Side-chain variants of a minibinder against peptide deformylase

The target was bacterial peptide deformylase: MAVFPIRTFPDPVLRMPARAVAVVDDEVRRLIDDMIETMYAAPGVGLAAPQIGVGLRVVVFDAGEGAQALVNPVLEDSNGSWVYEEGCLSVPEHYWGIKRASFARASGLDRQGRAVVFAGEELLGRVLQHEIDHIEGVLLLSRLPRRTRREALRELREEALQAQGPR

The starting minibinder was: LRKADEEEFTEEEEEIWQKELMKAEIEANDFLMNQLKKDPIITKESIKAFLDKIAEAADKHDLNVEDVAAFQLMFLLYLQVKQAERLSQ

Structure prediction before any mutation:
């Protein structure tokens, strides 16, 4: 198992919709294991495959019940409204109050290729929505209110230019 | 939905704005991805074509062009840096 570098905004891989997995085979299971190790090493409570440069519809998360994986996830249902101080490993050292549904239900395949459903509120509902956004190519920044987004992008642009150095 | 930049949006206006912005960003991103598939080299001509697409998407969705551009230009910055790094090796 390996820990992968986490891709950060504005890496284009984060904005590309991921491809569906045709078969949950041993290669996909190795990816899941690597993603779980990377998630814990970061540390984070969720990770999507694009965040390690893999354009597949695979997410992992641990909302308090141990590591879980979801392949080809679909957000089946969501309701309610909740603002939570949310961060993202791909936009490090930044977090914002993000409004999302308070409840979410997602379906997909487990690491054996069997149908599975996860549903819940609070952290589980939040992480499901967050990770499914990643495989759709939607970043946390896309969920910000207009004024907050303008300020955030200005700040991130300045940080990016400073990190590249002169010229 | 176009509003003066200094005006506060209502909660409903924010939702509409976010949905239209996501659509415009997807359209601009799809254009960029297709352009890079055909020719991965970033040139003045490819930058102009992308900027024109950003303006088109903003107008189509009744958005401030600067809001659409701000996110998309970060990707151009990243790509230009990567191109420059490869040429310097």
């Amino acid at each position: 198992m390996a820990v992968f570098p986490i891709r950060t905004f504005p890496d284009p891989v984060l904005r590309m919709p991921a491809r569906a997995v045709a078969v949950v085979d041993d290669e996909v299971r190795r990816l899941i294991d690597d993603m779980i190790e990377t998630m814990y090493a970061a540390p984070g409570v969720g990770l999507a495959a694009p965040q390690i440069g893999v354009g597949l519809r695979v997410v992992v998360f641990d909302a308090g019940e141990g590591a879980q994986a979801l392949v080809n996830p679909v957000l089946e249902d969501s309701n309610g409204s909740w603002v939570y101080e949310e961060g993202c490993l791909s936009v490090p050292e930044h977090y914002w109050g993000i409004k999302r549904a308070s409840f979410a239900r997602a379906s997909g395949l487990d690491r054996q290729g069997r149908a599975v459903v996860f549903a819940g509120e609070e952290l589980l509902g939040r992480v499901l929505q967050h990770e499914i956004d990643h495989i759709e190519g939607v970043l946390l920044l896309s969920r910000l209110p207009r004024r907050t987004r303008r300020e955030a992008l200005r700040e991130l642009r300045e940080e990016a230019l400073q990190a590249q150095g002169p010229r | 939905l176009r509003k003066a930049d200094e005006e506060e949006f209502t909660e409903e206006e924010e939702e509409i704005w976010q949905k239209e912005l996501m659509k415009a960003e997807i359209e601009a991103n799809d254009f960029l991805m297709n352009q890079l598939k055909k020719d991965p080299i970033i040139t003045k001509e490819s930058i102009k074509a992308f900027l024109d697409k950003i303006a088109e998407a903003a107008d189509k969705h009744d958005l401030n062009v600067e809001d659409v551009a701000a996110f998309q230009l970060m990707f151009l910055l990243y790509l230009q840096v990567k191109q420059a790094e490869r040429l310097s090796q």

Every structure and every statement about binding here came from computation, not from experiment.

Round 1 changed binder Glu14 to Tyr and Ala70 to Glu, and the variant scored below the starting design. Glu14, in helix 1, had rested against target Pro145 and hydrogen-bonded to the backbone of Arg146, while Ala70, in helix 3, had only grazed target Leu153. The variant could not be placed reliably on the target, so neither mutation could be singled out. The starting design remained the incumbent.

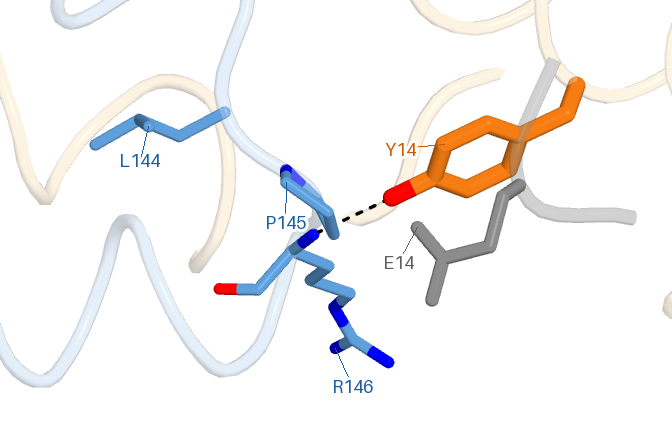
Binder Glu14 to Tyr beside target Leu144, Pro145 and Arg146, with the old side chain in gray, the new one in orange and target residues in blue. The close-ups each come from a single predicted structure, whose polar contacts are dashed; the text goes by what most predictions agree on, which may be fewer bonds.

Round 2 changed binder Glu8 to Ser and Phe71 to Leu, for a predicted loss. Glu8 lay in a loop without lasting target contact, whereas Phe71 reached from helix 3 to target Phe9, Arg15, Leu139, Leu141, Arg149 and Leu153. Leucine may have filled this site less well while offering its arginines nothing, but there was no dependable model of the complex to confirm that.

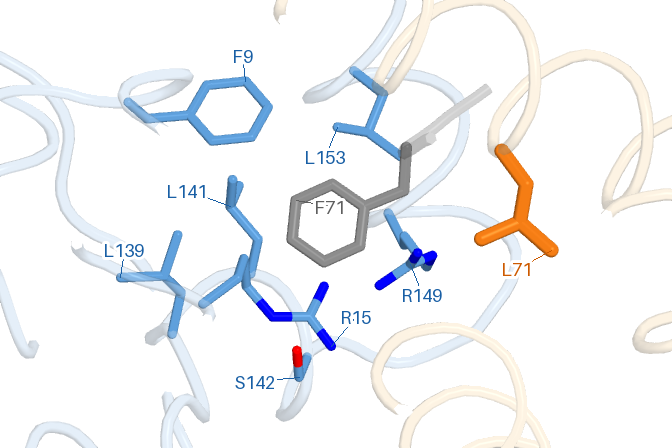
Binder Phe71 to Leu, overlaid on the earlier design's pose, among target Phe9, Arg15, Leu139, Leu141, Arg149 and Leu153.

Round 3 combined four binder mutations, Gln18 to Tyr, Met74 to Glu, Leu77 to Thr and Tyr78 to Met, and underperformed in silico. Tyr18 preserved the hydrogen bonds to the target backbone, and position 77 stayed out of contact. Met74, in helix 3, had touched target Phe9, Pro10, Leu156 and Arg157, but glutamate kept only Arg157, forming a salt bridge with it. Tyr78 had covered target Pro10 through Pro12 and hydrogen-bonded to Asp11, whereas methionine reached only Pro10. The lost nonpolar packing plausibly outweighed the new charge pairing.

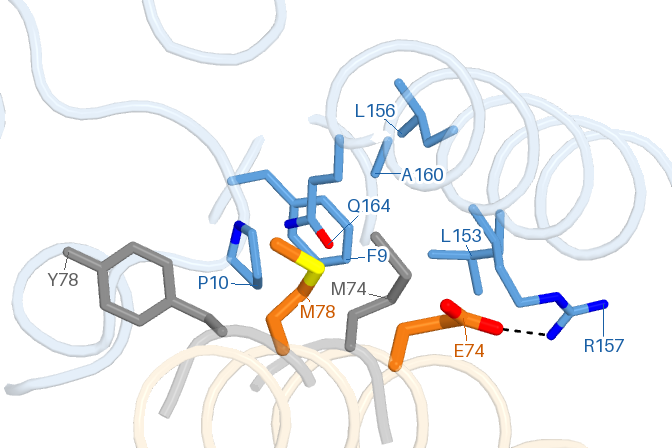
Binder Met74 to Glu and Tyr78 to Met near target Phe9, Pro10, Leu156 and Arg157.

In round 4, binder Asn64 to Leu and Phe71 to Arg brought a large predicted loss. Loop residue Asn64 had merely brushed target Arg150, and the variant had no trustworthy placement. Repulsion was a reasonable suspect, since position 71 would have held a positive charge beside target Arg15 and Arg149.

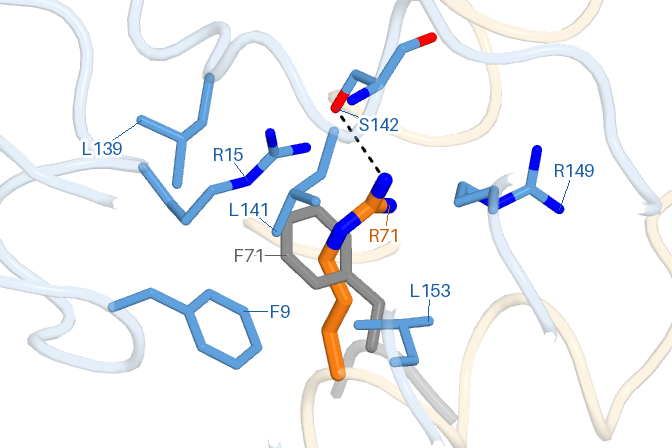
Binder Phe71 to Arg with target Phe9, Arg15, Leu139, Leu141, Arg149 and Leu153.

Round 5 changed binder Glu6 to Asp and Phe75 to Ile, and predicted affinity increased sharply. Loop position 6 gained only a glancing contact with target Arg147. In helix 3, Phe75 had spread across target Phe9 through Pro12 and Arg15, while isoleucine sat on just Pro10 and Pro12. Binder Asn29 moved its hydrogen bond from the backbone of target Arg15 to that of Pro12, binder Ile26 met target Pro17, and binder Asp5 paired with target Arg146. The smaller side chain may have let the helices settle better, although it was not tested alone. Both mutations were carried forward.

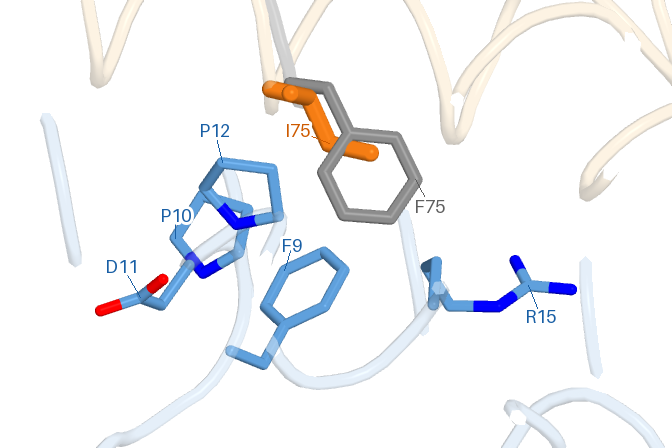
Binder Phe75 to Ile against target Phe9, Pro10, Asp11, Pro12 and Arg15.

Round 6 changed binder Glu25 to Trp and Asn29 to His, and scored far below the new incumbent. On this face of helix 1, Glu25 had formed salt bridges with target Arg15 and Arg149, and Asn29 had bonded to the backbone of target Pro12. The modelling left the variant's position uncertain, so crowding by the two rings was only a possible explanation.

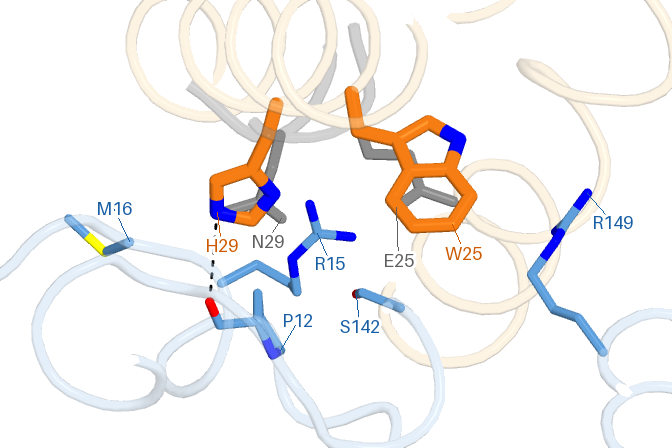
Binder Glu25 to Trp and Asn29 to His near target Pro12, Arg15, Met16, Ser142 and Arg149.

Round 7 changed only binder Leu79 to Glu, and predicted affinity decreased steeply. The leucine, in helix 3, had lain against target Pro12. Glutamate touched target Leu161 instead, and binder Met74 lost target Leu156. A charged group was probably a poor partner for the nonpolar proline ring.

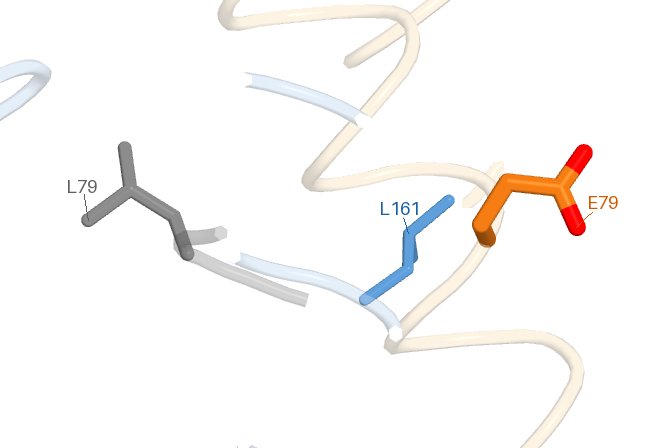
Binder Leu79 to Glu near target Leu161, with the old binder overlaid on the new pose.

In round 8, binder Phe71 to Glu was computed to be favorable. Glutamate gave up the ring's contacts with target Leu139 and Leu141, but stayed against Phe9 and formed a salt bridge with Arg15. Binder Ile26 also reached target Gly137, and binder Asn29 settled against target Pro12. Together with the leucine and arginine variants, this suggested that complementary charge mattered more here than hydrophobic bulk. Glu71 joined the incumbent.

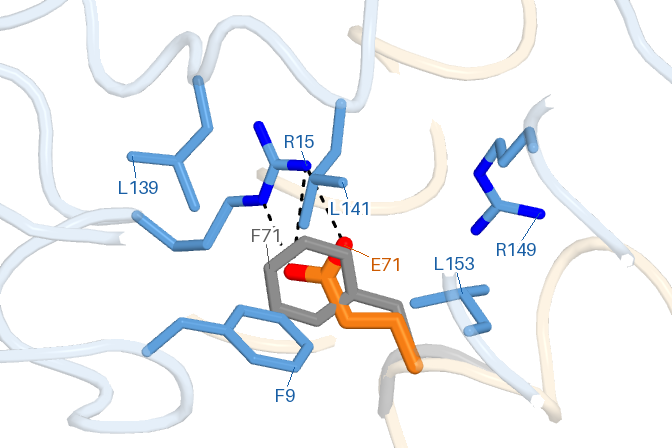
Binder Phe71 to Glu among target Phe9, Arg15, Leu139, Leu141, Arg149 and Leu153.

Round 9 changed binder Glu14 to Tyr, Met22 to Ile, Glu25 to Val and Ala70 to Glu, and outperformed the incumbent in silico. In helix 1, Tyr14 kept target Pro145 but lost the hydrogen bond to Arg146, and Ile22 kept target Val138 and Ser142 but released Arg143. Val25 still touched target Arg15, though the salt bridges from that position were gone. Helix 3 appeared to take over the charge pairing, as Glu70 bridged to target Arg149 and Arg150, and binder Glu71 added a bridge to Arg149. All four mutations were kept, with none isolated as the cause. Two of them had made up the predicted loss of round 1, so their effect seemed to depend on the surrounding sequence.

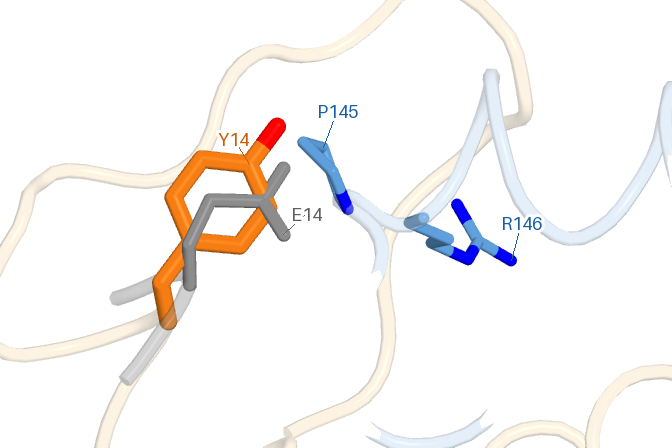
Binder Glu14 to Tyr beside target Pro145 and Arg146.

Round 10 changed binder Glu71 to Tyr and gave a large predicted loss. Tyrosine lay against target Phe9, Pro10 and Arg15, but could not replace the salt bridges to Arg15 and Arg149. Binder Asn29 and Met74 also lost packing against target Pro12 and Leu153, respectively. The result again pointed to a preference for negative charge at position 71.

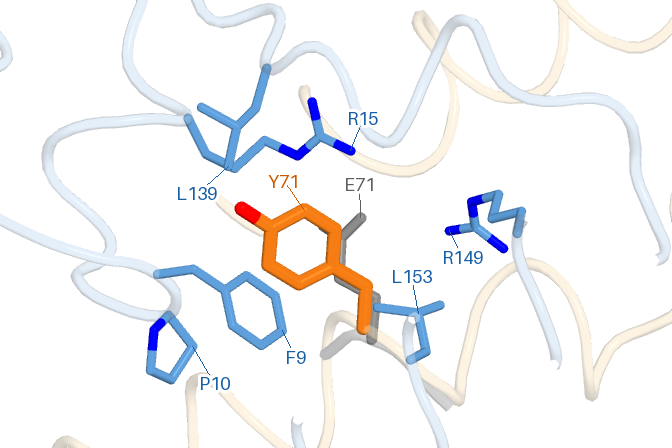
Binder Glu71 to Tyr with target Phe9, Pro10, Arg15 and Arg149.

In round 11, binder Asp5 to Glu left predicted affinity essentially unchanged. This loop position exchanged its salt bridge with target Arg150 for packing and a backbone hydrogen bond to the same residue. Binder Asp67 and Glu70 lost their bridges to Arg150 too, which suggested that those pairings were replaceable. The incumbent kept Asp5.

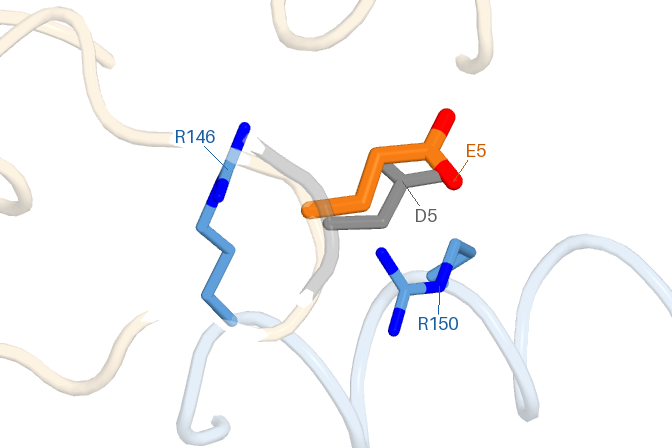
Binder Asp5 to Glu near target Arg146 and Arg150.

Round 12 changed binder Tyr78 to Phe and scored about level with the incumbent. Phenylalanine covered the same target residues, Pro10, Asp11 and Pro12, without the hydrogen bond to Asp11. The ring therefore seemed to matter more than its hydroxyl. Tyr78 was retained.

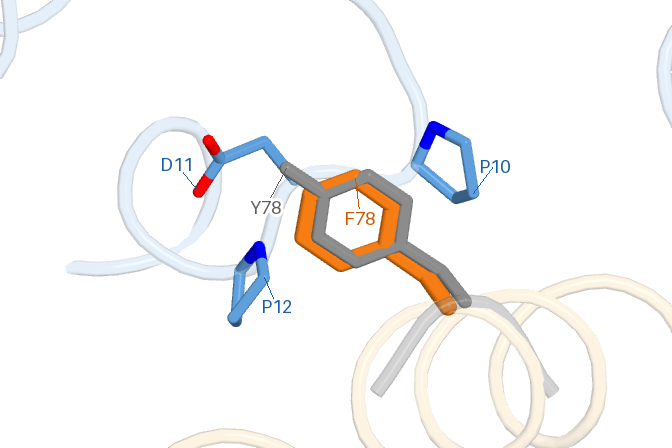
Binder Tyr78 to Phe against target Pro10, Asp11 and Pro12.

In round 13, binder Trp17 to Gln was computed to be unfavorable. The tryptophan, in helix 1, had leaned on target Arg146, whereas glutamine found no lasting partner. Binder Lys3 and Ala4 lost their backbone hydrogen bonds to that arginine, and binder Asp5 lost its bridge to target Arg150. The broad indole ring may have held Arg146 where the binder's N-terminal loop could reach it.

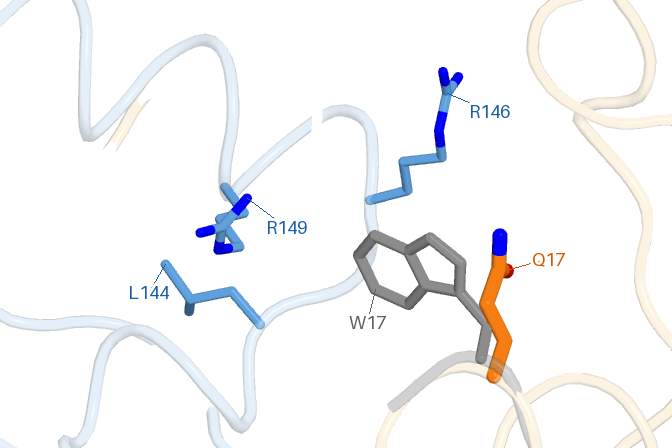
Binder Trp17 to Gln near target Leu144, Arg146 and Arg149.

Round 14 changed binder Lys3 to Gly and Asp67 to Gln, and predicted affinity decreased. Asp67, in helix 3, had formed salt bridges with target Arg146 and Arg150, but neutral glutamine kept only a backbone hydrogen bond to Arg149. The bonds from binder positions 3 and 4 to target Arg146 disappeared, as did the other bridges to Arg150. The missing charge, a more flexible loop or both could have been responsible.

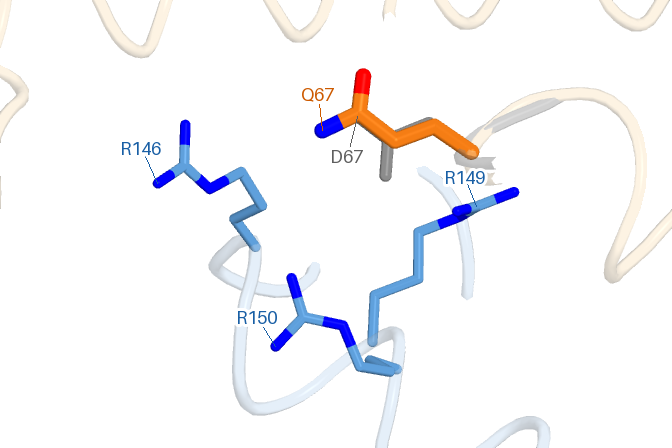
Binder Asp67 to Gln with target Arg146, Arg149 and Arg150.

Round 15 changed binder Ile16 to Lys, Val25 to Glu, Asn29 to Gln and Glu70 to Asp, and underperformed in silico by a wide margin. Position 16 stayed out of contact, and Glu25 regained its bridges to target Arg15 and Arg149. The longer Gln29 lost target Pro12, while the shorter Asp70 paired with target Arg157 in place of Arg149 and Arg150. Binder Lys3 and Ala4 again let go of target Arg146. Side-chain length may have mattered even where the chemistry was conserved, but the four effects could not be separated.

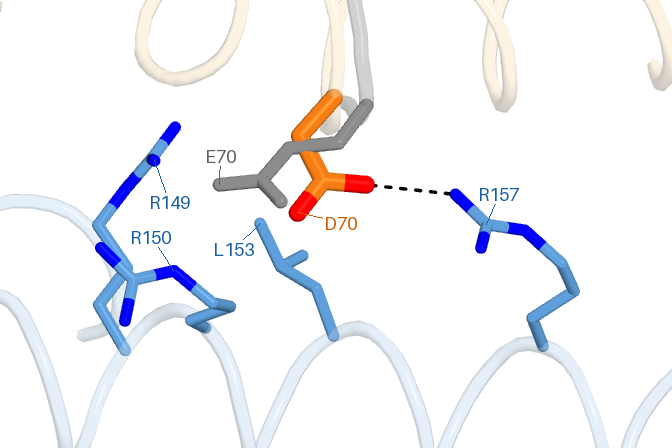
Binder Glu70 to Asp among target Arg149, Arg150, Leu153 and Arg157.

Round 16 changed binder Asp6 to Asn, Tyr14 to Ala, Asp30 to Asn and Val65 to Leu, with no clear predicted gain or loss. Positions 6, 30 and 65 made at most marginal contact, and Ala14 gave up target Pro145 at no apparent net cost. Binder Glu70 switched from target Arg149 and Arg150 to Arg157, which cautioned against blaming round 15 on the similar switch alone. The incumbent stood.

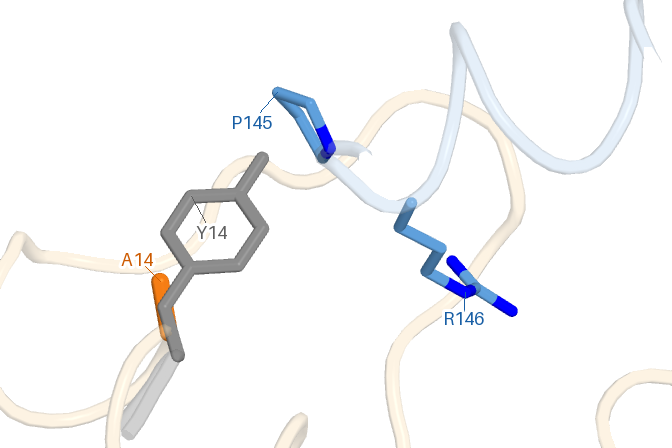
Binder Tyr14 to Ala beside target Pro145 and Arg146.

The best design overall was the incumbent from round 9, which scored far above the start and had a confidently predicted interface. It carried Glu6 to Asp, Glu14 to Tyr, Met22 to Ile, Glu25 to Val, Ala70 to Glu, Phe71 to Glu and Phe75 to Ile.

Its sequence was: LRKADDEEFTEEEYEIWQKELIKAVIEANDFLMNQLKKDPIITKESIKAFLDKIAEAADKHDLNVEDVAEEQLMILLYLQVKQAERLSQ

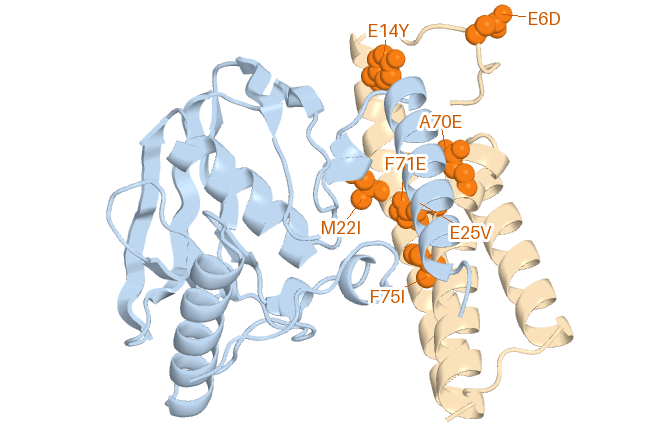
The whole final complex, with the target in pale blue, the binder in pale orange and side chains that differ from the start as orange spheres.

The predictions favored a binder whose helix 3 was acidic along one stretch and nonpolar along the next. Glutamate at position 71, facing target Arg15 and Arg149, had the most direct support, while Asp67 and Glu70 were tested only alongside other mutations. Over the target's loop from Phe9 to Pro12, the preferred binder residues were Met74, a compact Ile75, an aromatic ring at 78 and Leu79. In helix 1, the models favored Trp17 against target Arg146 and, less certainly, Asn29 at the backbone of target Pro12. They tolerated either acid at binder position 5, alanine at 14 and removal of the hydroxyl at 78. They disfavored aromatic, aliphatic or basic residues at 71, glutamate at 79 and loss of the ring at 17, along with combinations that put bulky rings at 25 and 29 or thinned the packing at 74 and 78.